User: How can a small helical binder grip a site that offers mostly glycines, alanines and exposed backbone, with a phenylalanine among them and charged residues around the edge? The target is riboflavin synthase from Streptomyces, and the binder has 65 residues.

Target sequence: MDRIGVVDTMFARVDMGSIAERRLAGMEGFGARFKVVRRTVPGFKDLAVAARQLIERENCEVVIACGMPGGAELDQVCAHEAAQGIMLAQVLTGKHILEVFVHAQEEPDPARLTELCRHRVGSHALNAYWLLYAPEELRKRAGQGIRQGGPDAGPLPGA

Starting binder: GEAEERRELVEEAEEVYRKYFEDKGDIENAKETLEYLRDLFPDDLEEFRRAIRRFIANLKELAAQ

Reply: Such a surface calls for close nonpolar packing and hydrogen bonds to the backbone. The binder's second helix lies against the target's Glu21, Arg22 and Phe30, while its third follows the target from Gly26 to Ala32. All structures and binding outcomes here are computed predictions, not measurements.

User: I'll compare each mutant with the incumbent, the best design so far. The residues replaced are always the binder's, and those they touch are the target's. What does proline do in place of Leu59, which packs on Ala32?

Reply: Predicted affinity decreases sharply. Pro59 finds no steady partner, and although contacts form elsewhere, the binder's Glu32 loses its salt bridge to the target's Lys35. Proline lacks an amide hydrogen and probably distorts the third helix.

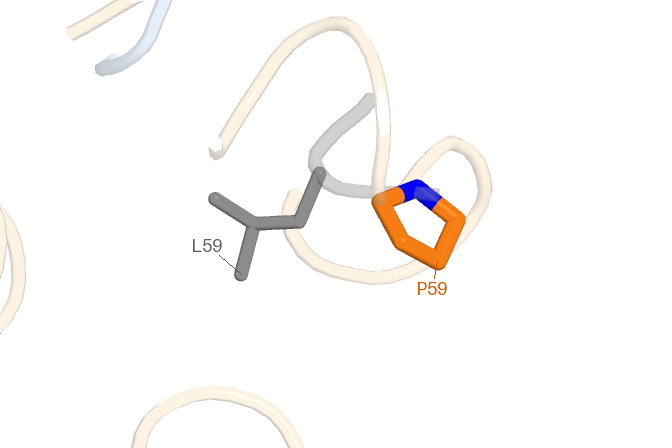
Proline in place of Leu59, with the old binder overlaid on the new pose and no target residue near enough to draw; close-ups show old side chains gray, new ones orange and target residues blue. Dashes in these pictures mark polar contacts in a single prediction; the description keeps to bonds found in a majority of the models.

User: Take aspartate in place of Glu32, valine in place of Phe41 and glutamate in place of Leu62. The originals touch Lys35, Arg22 and Ala32, respectively.

Reply: Computed binding goes far down, and no reliable pose emerges. Shorter side chains and a charge at a nonpolar contact could all contribute.

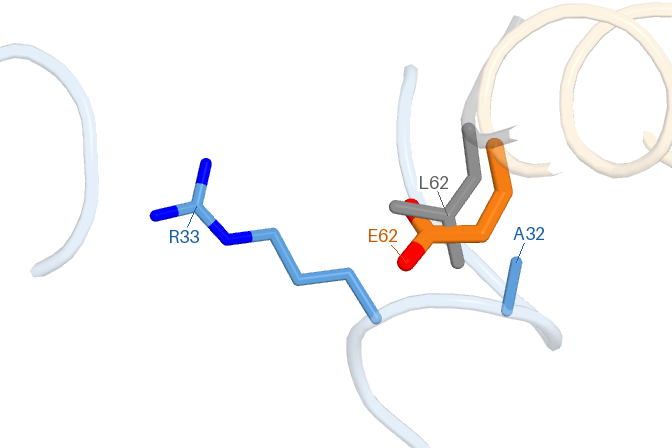
Glutamate in place of Leu62, with the target's Ala32 and Arg33.

User: What about aspartate in place of Phe41, glutamine in place of Phe55 and lysine in place of Glu61? The phenylalanines rest on Arg22 and Gly31, and Glu61 sits against the like-charged Glu28.

Reply: The combination is predicted to destabilize the complex greatly, leaving its arrangement uncertain. Losing both rings may outweigh any relief from charge repulsion.

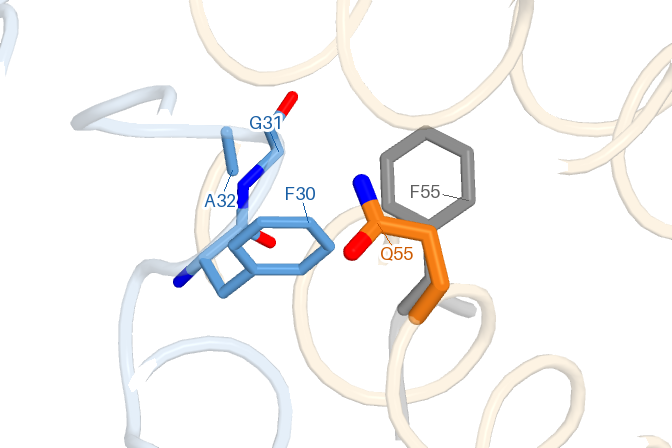
Glutamine in place of Phe55, overlaid on the earlier pose, with the target's Phe30, Gly31 and Ala32.

User: And arginine in place of Glu15, a first-helix residue with no steady target contact?

Reply: It is computed to be strongly unfavorable. Arg15 makes no contact either, and the binder's Asn29 now meets the target's Met1. The contacts don't explain the drop.

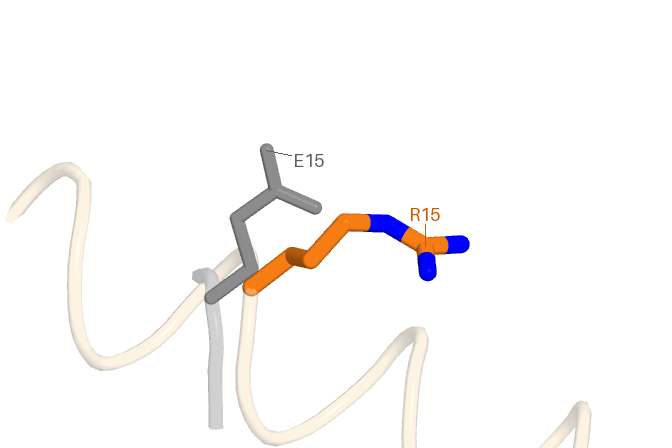
Arginine in place of Glu15, with no target residue near enough to draw.

User: Consider asparagine in place of Leu40, glutamine in place of Glu61 and phenylalanine in place of Leu62. Leu40 lies on Glu21 and Arg22, Glu61 on Glu28, and Leu62 on Ala32.

Reply: Predicted affinity decreases steeply, with no trustworthy pose. Leucine can cover the carbon stems of charged side chains, which asparagine may do poorly, but that replacement isn't isolated.

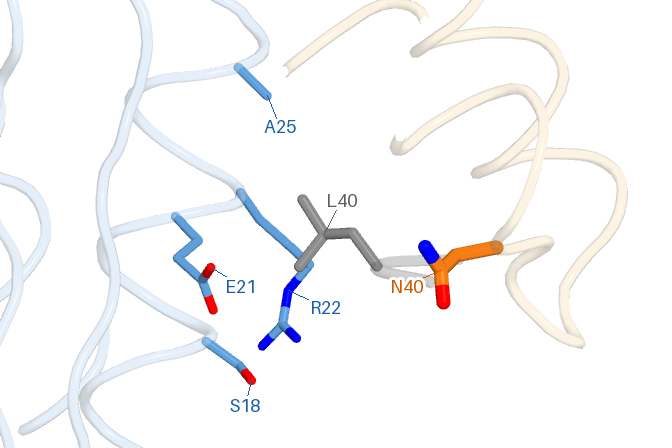
Asparagine in place of Leu40, overlaid on the earlier pose, with the target's Ser18, Glu21, Arg22 and Ala25.

User: How does leucine alone fare in place of Phe41, which leans on Arg22?

Reply: Computed binding goes down a long way. Leu41 only grazes Arg22, suggesting that the position needs the ring's reach and flat face as well as its nonpolar character.

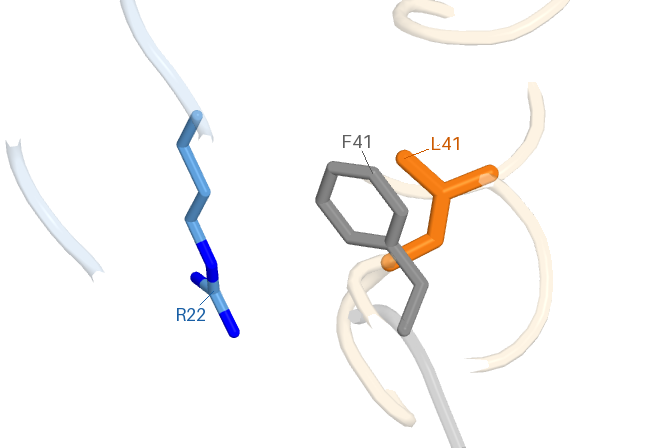
Leucine in place of Phe41, with the target's Arg22.

User: Suppose we put phenylalanine in place of both Leu40 and Leu59, and glutamine in place of Asn58. The leucines cover Glu21, Arg22 and Ala32, while Asn58 hydrogen-bonds to the backbone of Met27, Gly29 and Phe30.

Reply: This is computed to be highly unfavorable, and the binder cannot be placed with confidence. Glutamine's extra carbon could misalign those hydrogen bonds, though the new rings may also matter.

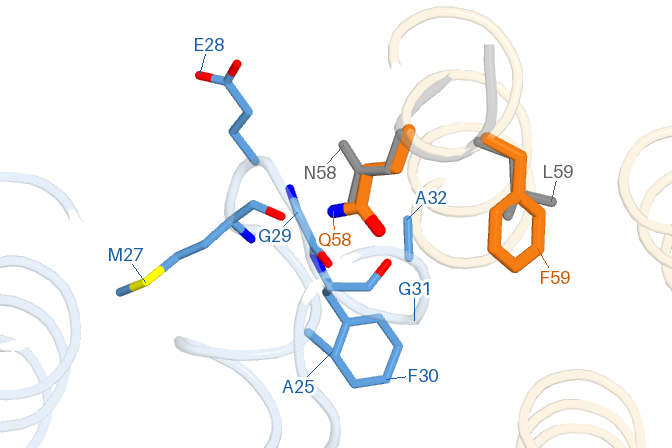
Glutamine in place of Asn58 and phenylalanine in place of Leu59, overlaid on the earlier pose, with the target's Ala25 and Met27 through Ala32.

User: What happens with methionine in place of Arg54, which packs against Gly26?

Reply: Predicted affinity decreases greatly. Met54 settles on the target's Met27, and the binder's Asn58 loses its hydrogen bond to that residue's backbone. A nonpolar side chain here may disturb the neighboring polar contacts.

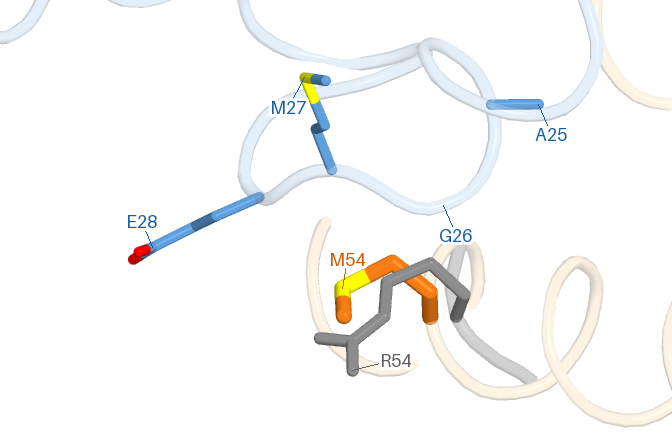
Methionine in place of Arg54, with the target's Ala25 through Glu28.

User: Try leucine in place of Thr33, phenylalanine in place of Arg54 and leucine in place of Phe55. Their present partners are Phe30, Gly26 and Gly31.

Reply: The mutant is predicted to destabilize the complex severely and has no dependable pose. Crowding at Phe30 or lost polarity at binder position 54 might be responsible.

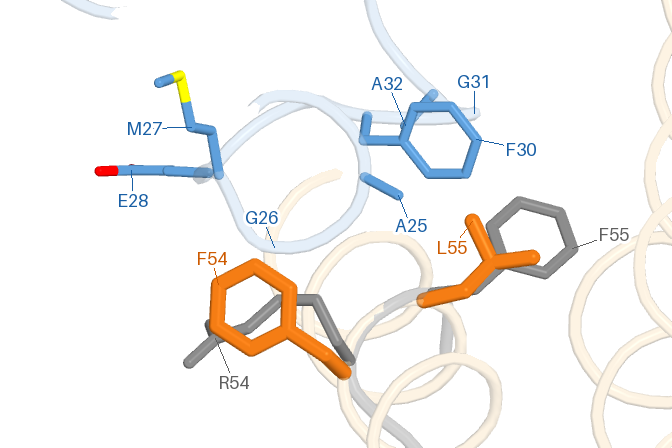
Phenylalanine in place of Arg54 and leucine in place of Phe55, overlaid on the earlier pose, with target residues including Gly26, Phe30 and Gly31.

User: And aspartate in place of Glu32, glutamate in place of Arg54 and methionine in place of Leu59? The old residues meet Lys35, Gly26 and Ala32.

Reply: Computed binding goes sharply down, and the pose is unresolved. Glu54 might repel the target's Glu28, but the three effects can't be separated.

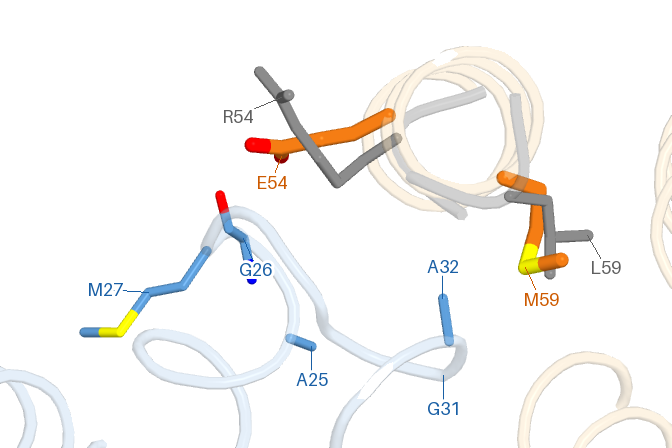
Glutamate in place of Arg54 and methionine in place of Leu59, overlaid on the earlier pose, with target residues including Gly26, Met27 and Ala32.

User: What of phenylalanine in place of Leu40, tryptophan in place of Phe41 and methionine in place of Phe55? The first two positions share Arg22, and the third touches Gly31.

Reply: Together they are computed to be very unfavorable, without a convincing pose. Enlarging adjacent side chains may overfill the space along the target's helix.

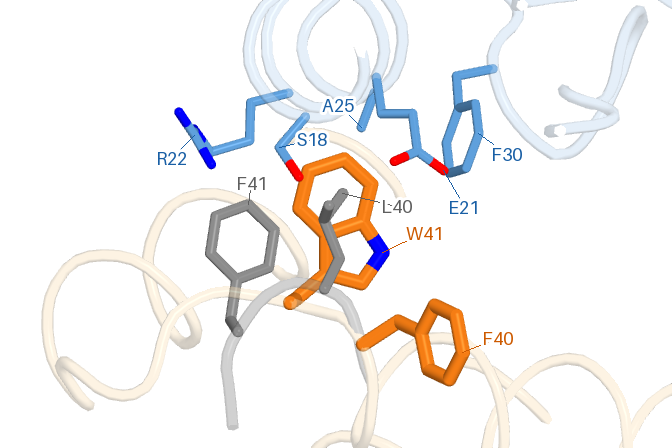
Phenylalanine in place of Leu40 and tryptophan in place of Phe41, overlaid on the earlier pose, with target residues including Glu21, Arg22 and Ala25.

User: How about alanine in place of Pro42, a loop residue with no steady target contact?

Reply: Predicted affinity increases, and this mutant becomes the incumbent. Ala42 makes no contact itself, but the binder's Phe41 now reaches the target's Ala25, and its Asp43 forms a salt bridge with Arg22. Removing proline's constraint probably lets these neighbors settle closer.

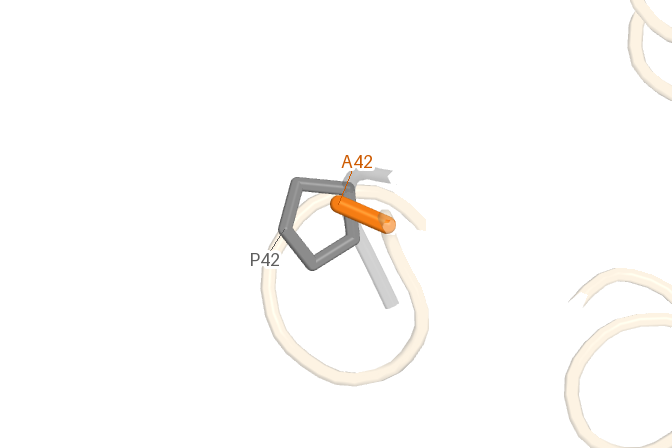
Alanine in place of Pro42, with no target residue near enough to draw.

User: Keeping Ala42, add alanine in place of both Val10 and Thr33, and leucine in place of Phe55. Val10 has no steady partner, Thr33 touches Phe30, and Phe55 touches Gly31.

Reply: Computed binding goes down. Leu55 still packs on the target's Gly31, but Ala33 merely brushes that glycine, and the binder's Asp43 loses its salt bridge. Lost packing on Phe30 is one plausible cause.

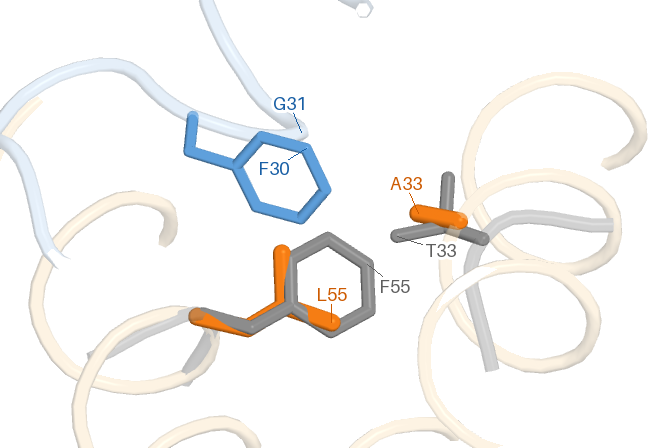
Leucine in place of Phe55 and alanine in place of Thr33, with the target's Phe30 and Gly31.

User: What about leucine in place of Phe55, tryptophan in place of Leu59 and tyrosine in place of Glu61? In the incumbent, Phe55 rests on Gly31, Leu59 hardly reaches Ala32, and Glu61 is near Glu28.

Reply: The set is predicted to stabilize the complex, so all three join Ala42 in the new incumbent. Leu55 packs on the target's Phe30 and Gly31. Trp59 covers Ala32 and hydrogen-bonds to the backbone of Gly31, as its ring NH allows. Tyr61 has no steady contact but removes a like-charge pairing. Each could help, and none can be credited alone.

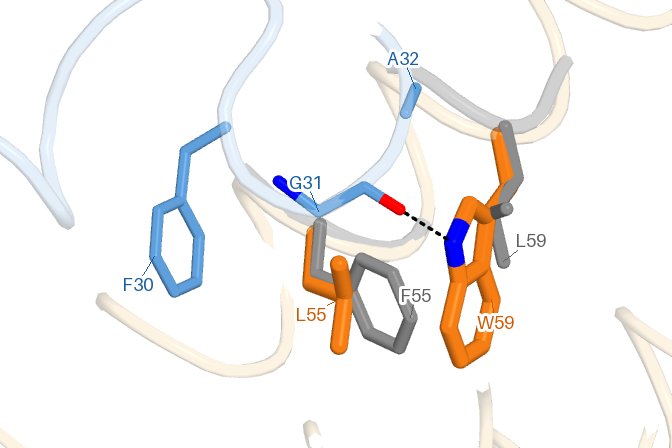
Leucine in place of Phe55 and tryptophan in place of Leu59, with the target's Phe30, Gly31 and Ala32.

User: From there, what does tyrosine do in place of Arg53, which has no steady target contact?

Reply: Predicted affinity is about unchanged, so the incumbent stays. Tyr53 doesn't engage the target either, which probably explains the tolerance.

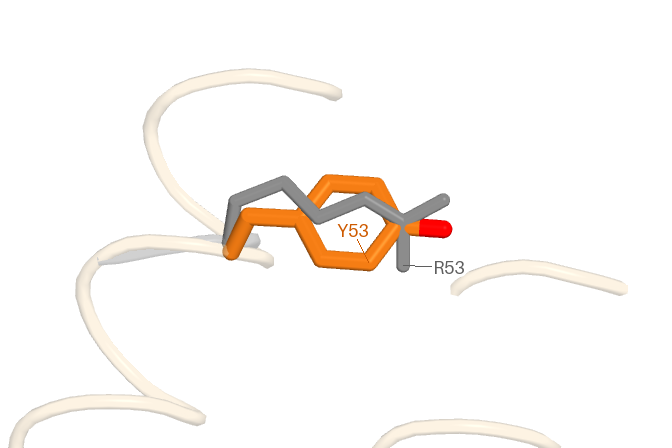
Tyrosine in place of Arg53, with no target residue near enough to draw.

User: And glutamine in place of Arg54, the residue against Gly26?

Reply: Computed binding holds roughly level, and Arg54 is retained. Gln54 keeps the packing on Gly26, while the binder's Leu40 gains a backbone hydrogen bond to Arg22. A long, neutral polar side chain may suffice, though methionine was tried in an earlier incumbent.

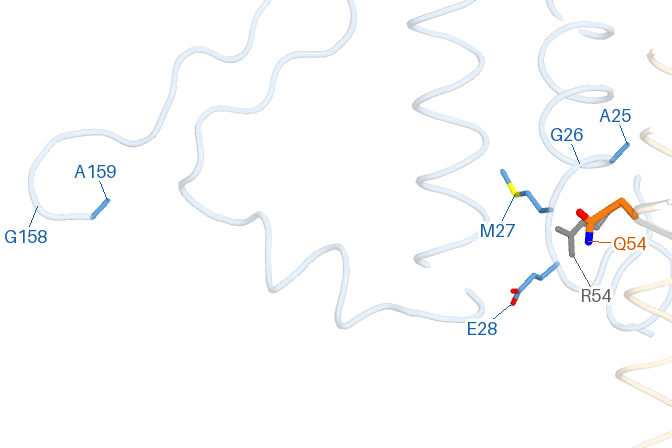
Glutamine in place of Arg54, with the target's Ala25 through Glu28, Gly158 and Ala159.

User: What follows from phenylalanine in place of Leu37, which packs on Phe30?

Reply: Predicted affinity decreases drastically, and no credible pose remains. The space beside the target's ring probably can't hold the larger side chain.

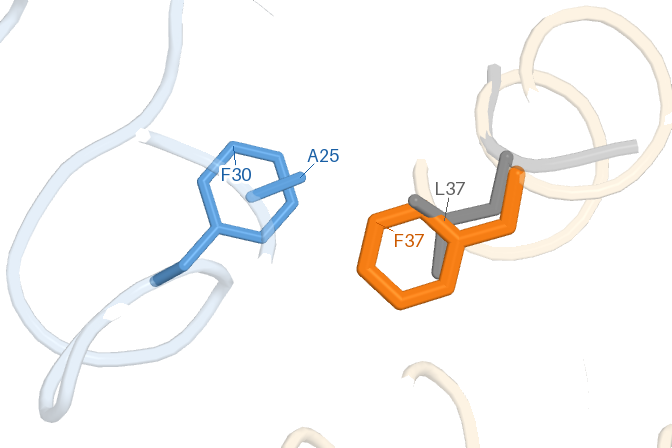
Phenylalanine in place of Leu37, with the target's Ala25 and Phe30.

User: Consider isoleucine in place of Tyr36, valine in place of Phe41 and lysine in place of Leu55. Tyr36 hydrogen-bonds to Glu21 and touches Phe30, Phe41 covers Arg22 and Ala25, and Leu55 covers Phe30 and Gly31.

Reply: These are predicted to destabilize the complex heavily, leaving the pose in doubt. Losing a hydroxyl and two rings while bringing charge to a nonpolar patch offers several possible causes.

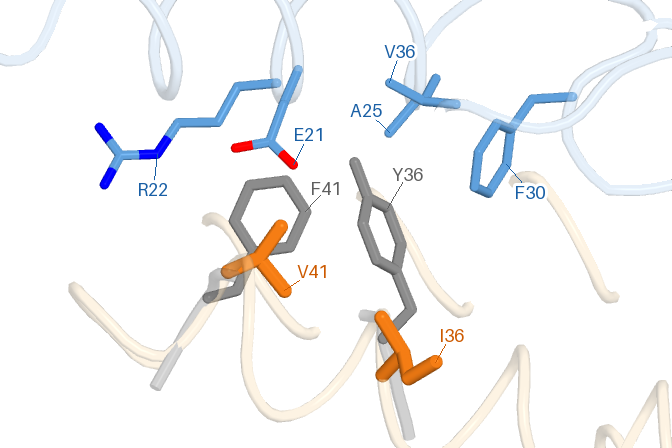
Isoleucine in place of Tyr36 and valine in place of Phe41, overlaid on the earlier pose, with target residues including Glu21, Arg22 and Phe30.

User: Which design is best overall, and what does this target want?

Reply: The incumbent carrying Ala42, Leu55, Trp59 and Tyr61 has far higher predicted affinity than the start, with a confidently modelled interface.

Final binder: GEAEERRELVEEAEEVYRKYFEDKGDIENAKETLEYLRDLFADDLEEFRRAIRRLIANWKYLAAQ

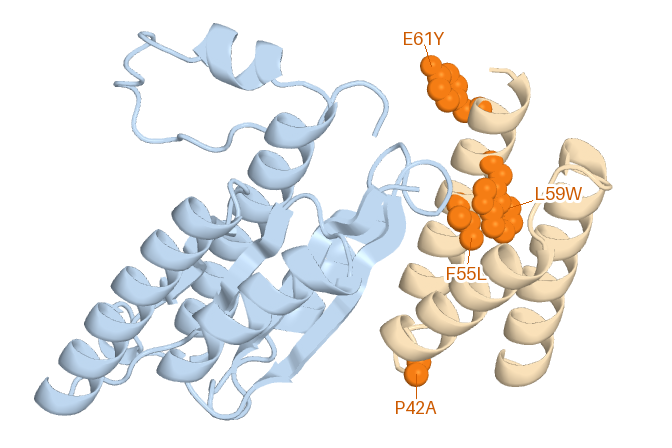
The final complex, with the target pale blue, the binder pale orange and side chains that differ from the start as orange spheres.

The predictions favor surrounding the target's Phe30 with the binder's Thr33, Tyr36, Leu37 and Leu55, with Tyr36 also hydrogen-bonding to Glu21. Along the target's helix, they favor Leu40 and aromatic Phe41 against Arg22, followed by alanine at binder position 42. The target's exposed loop backbone takes hydrogen bonds from the binder's Asn58 and Trp59, while Leu62 covers Ala32 and a long polar residue at binder position 54 lies on Gly26.

Support is clearest where single replacements were compared, and these argue against proline at binder position 59, phenylalanine at 37, leucine at 41, methionine at 54 and, for unexplained reasons, arginine at 15. More tentatively, the predictions favor keeping charge off the nonpolar contacts and acidic side chains away from the target's Glu28.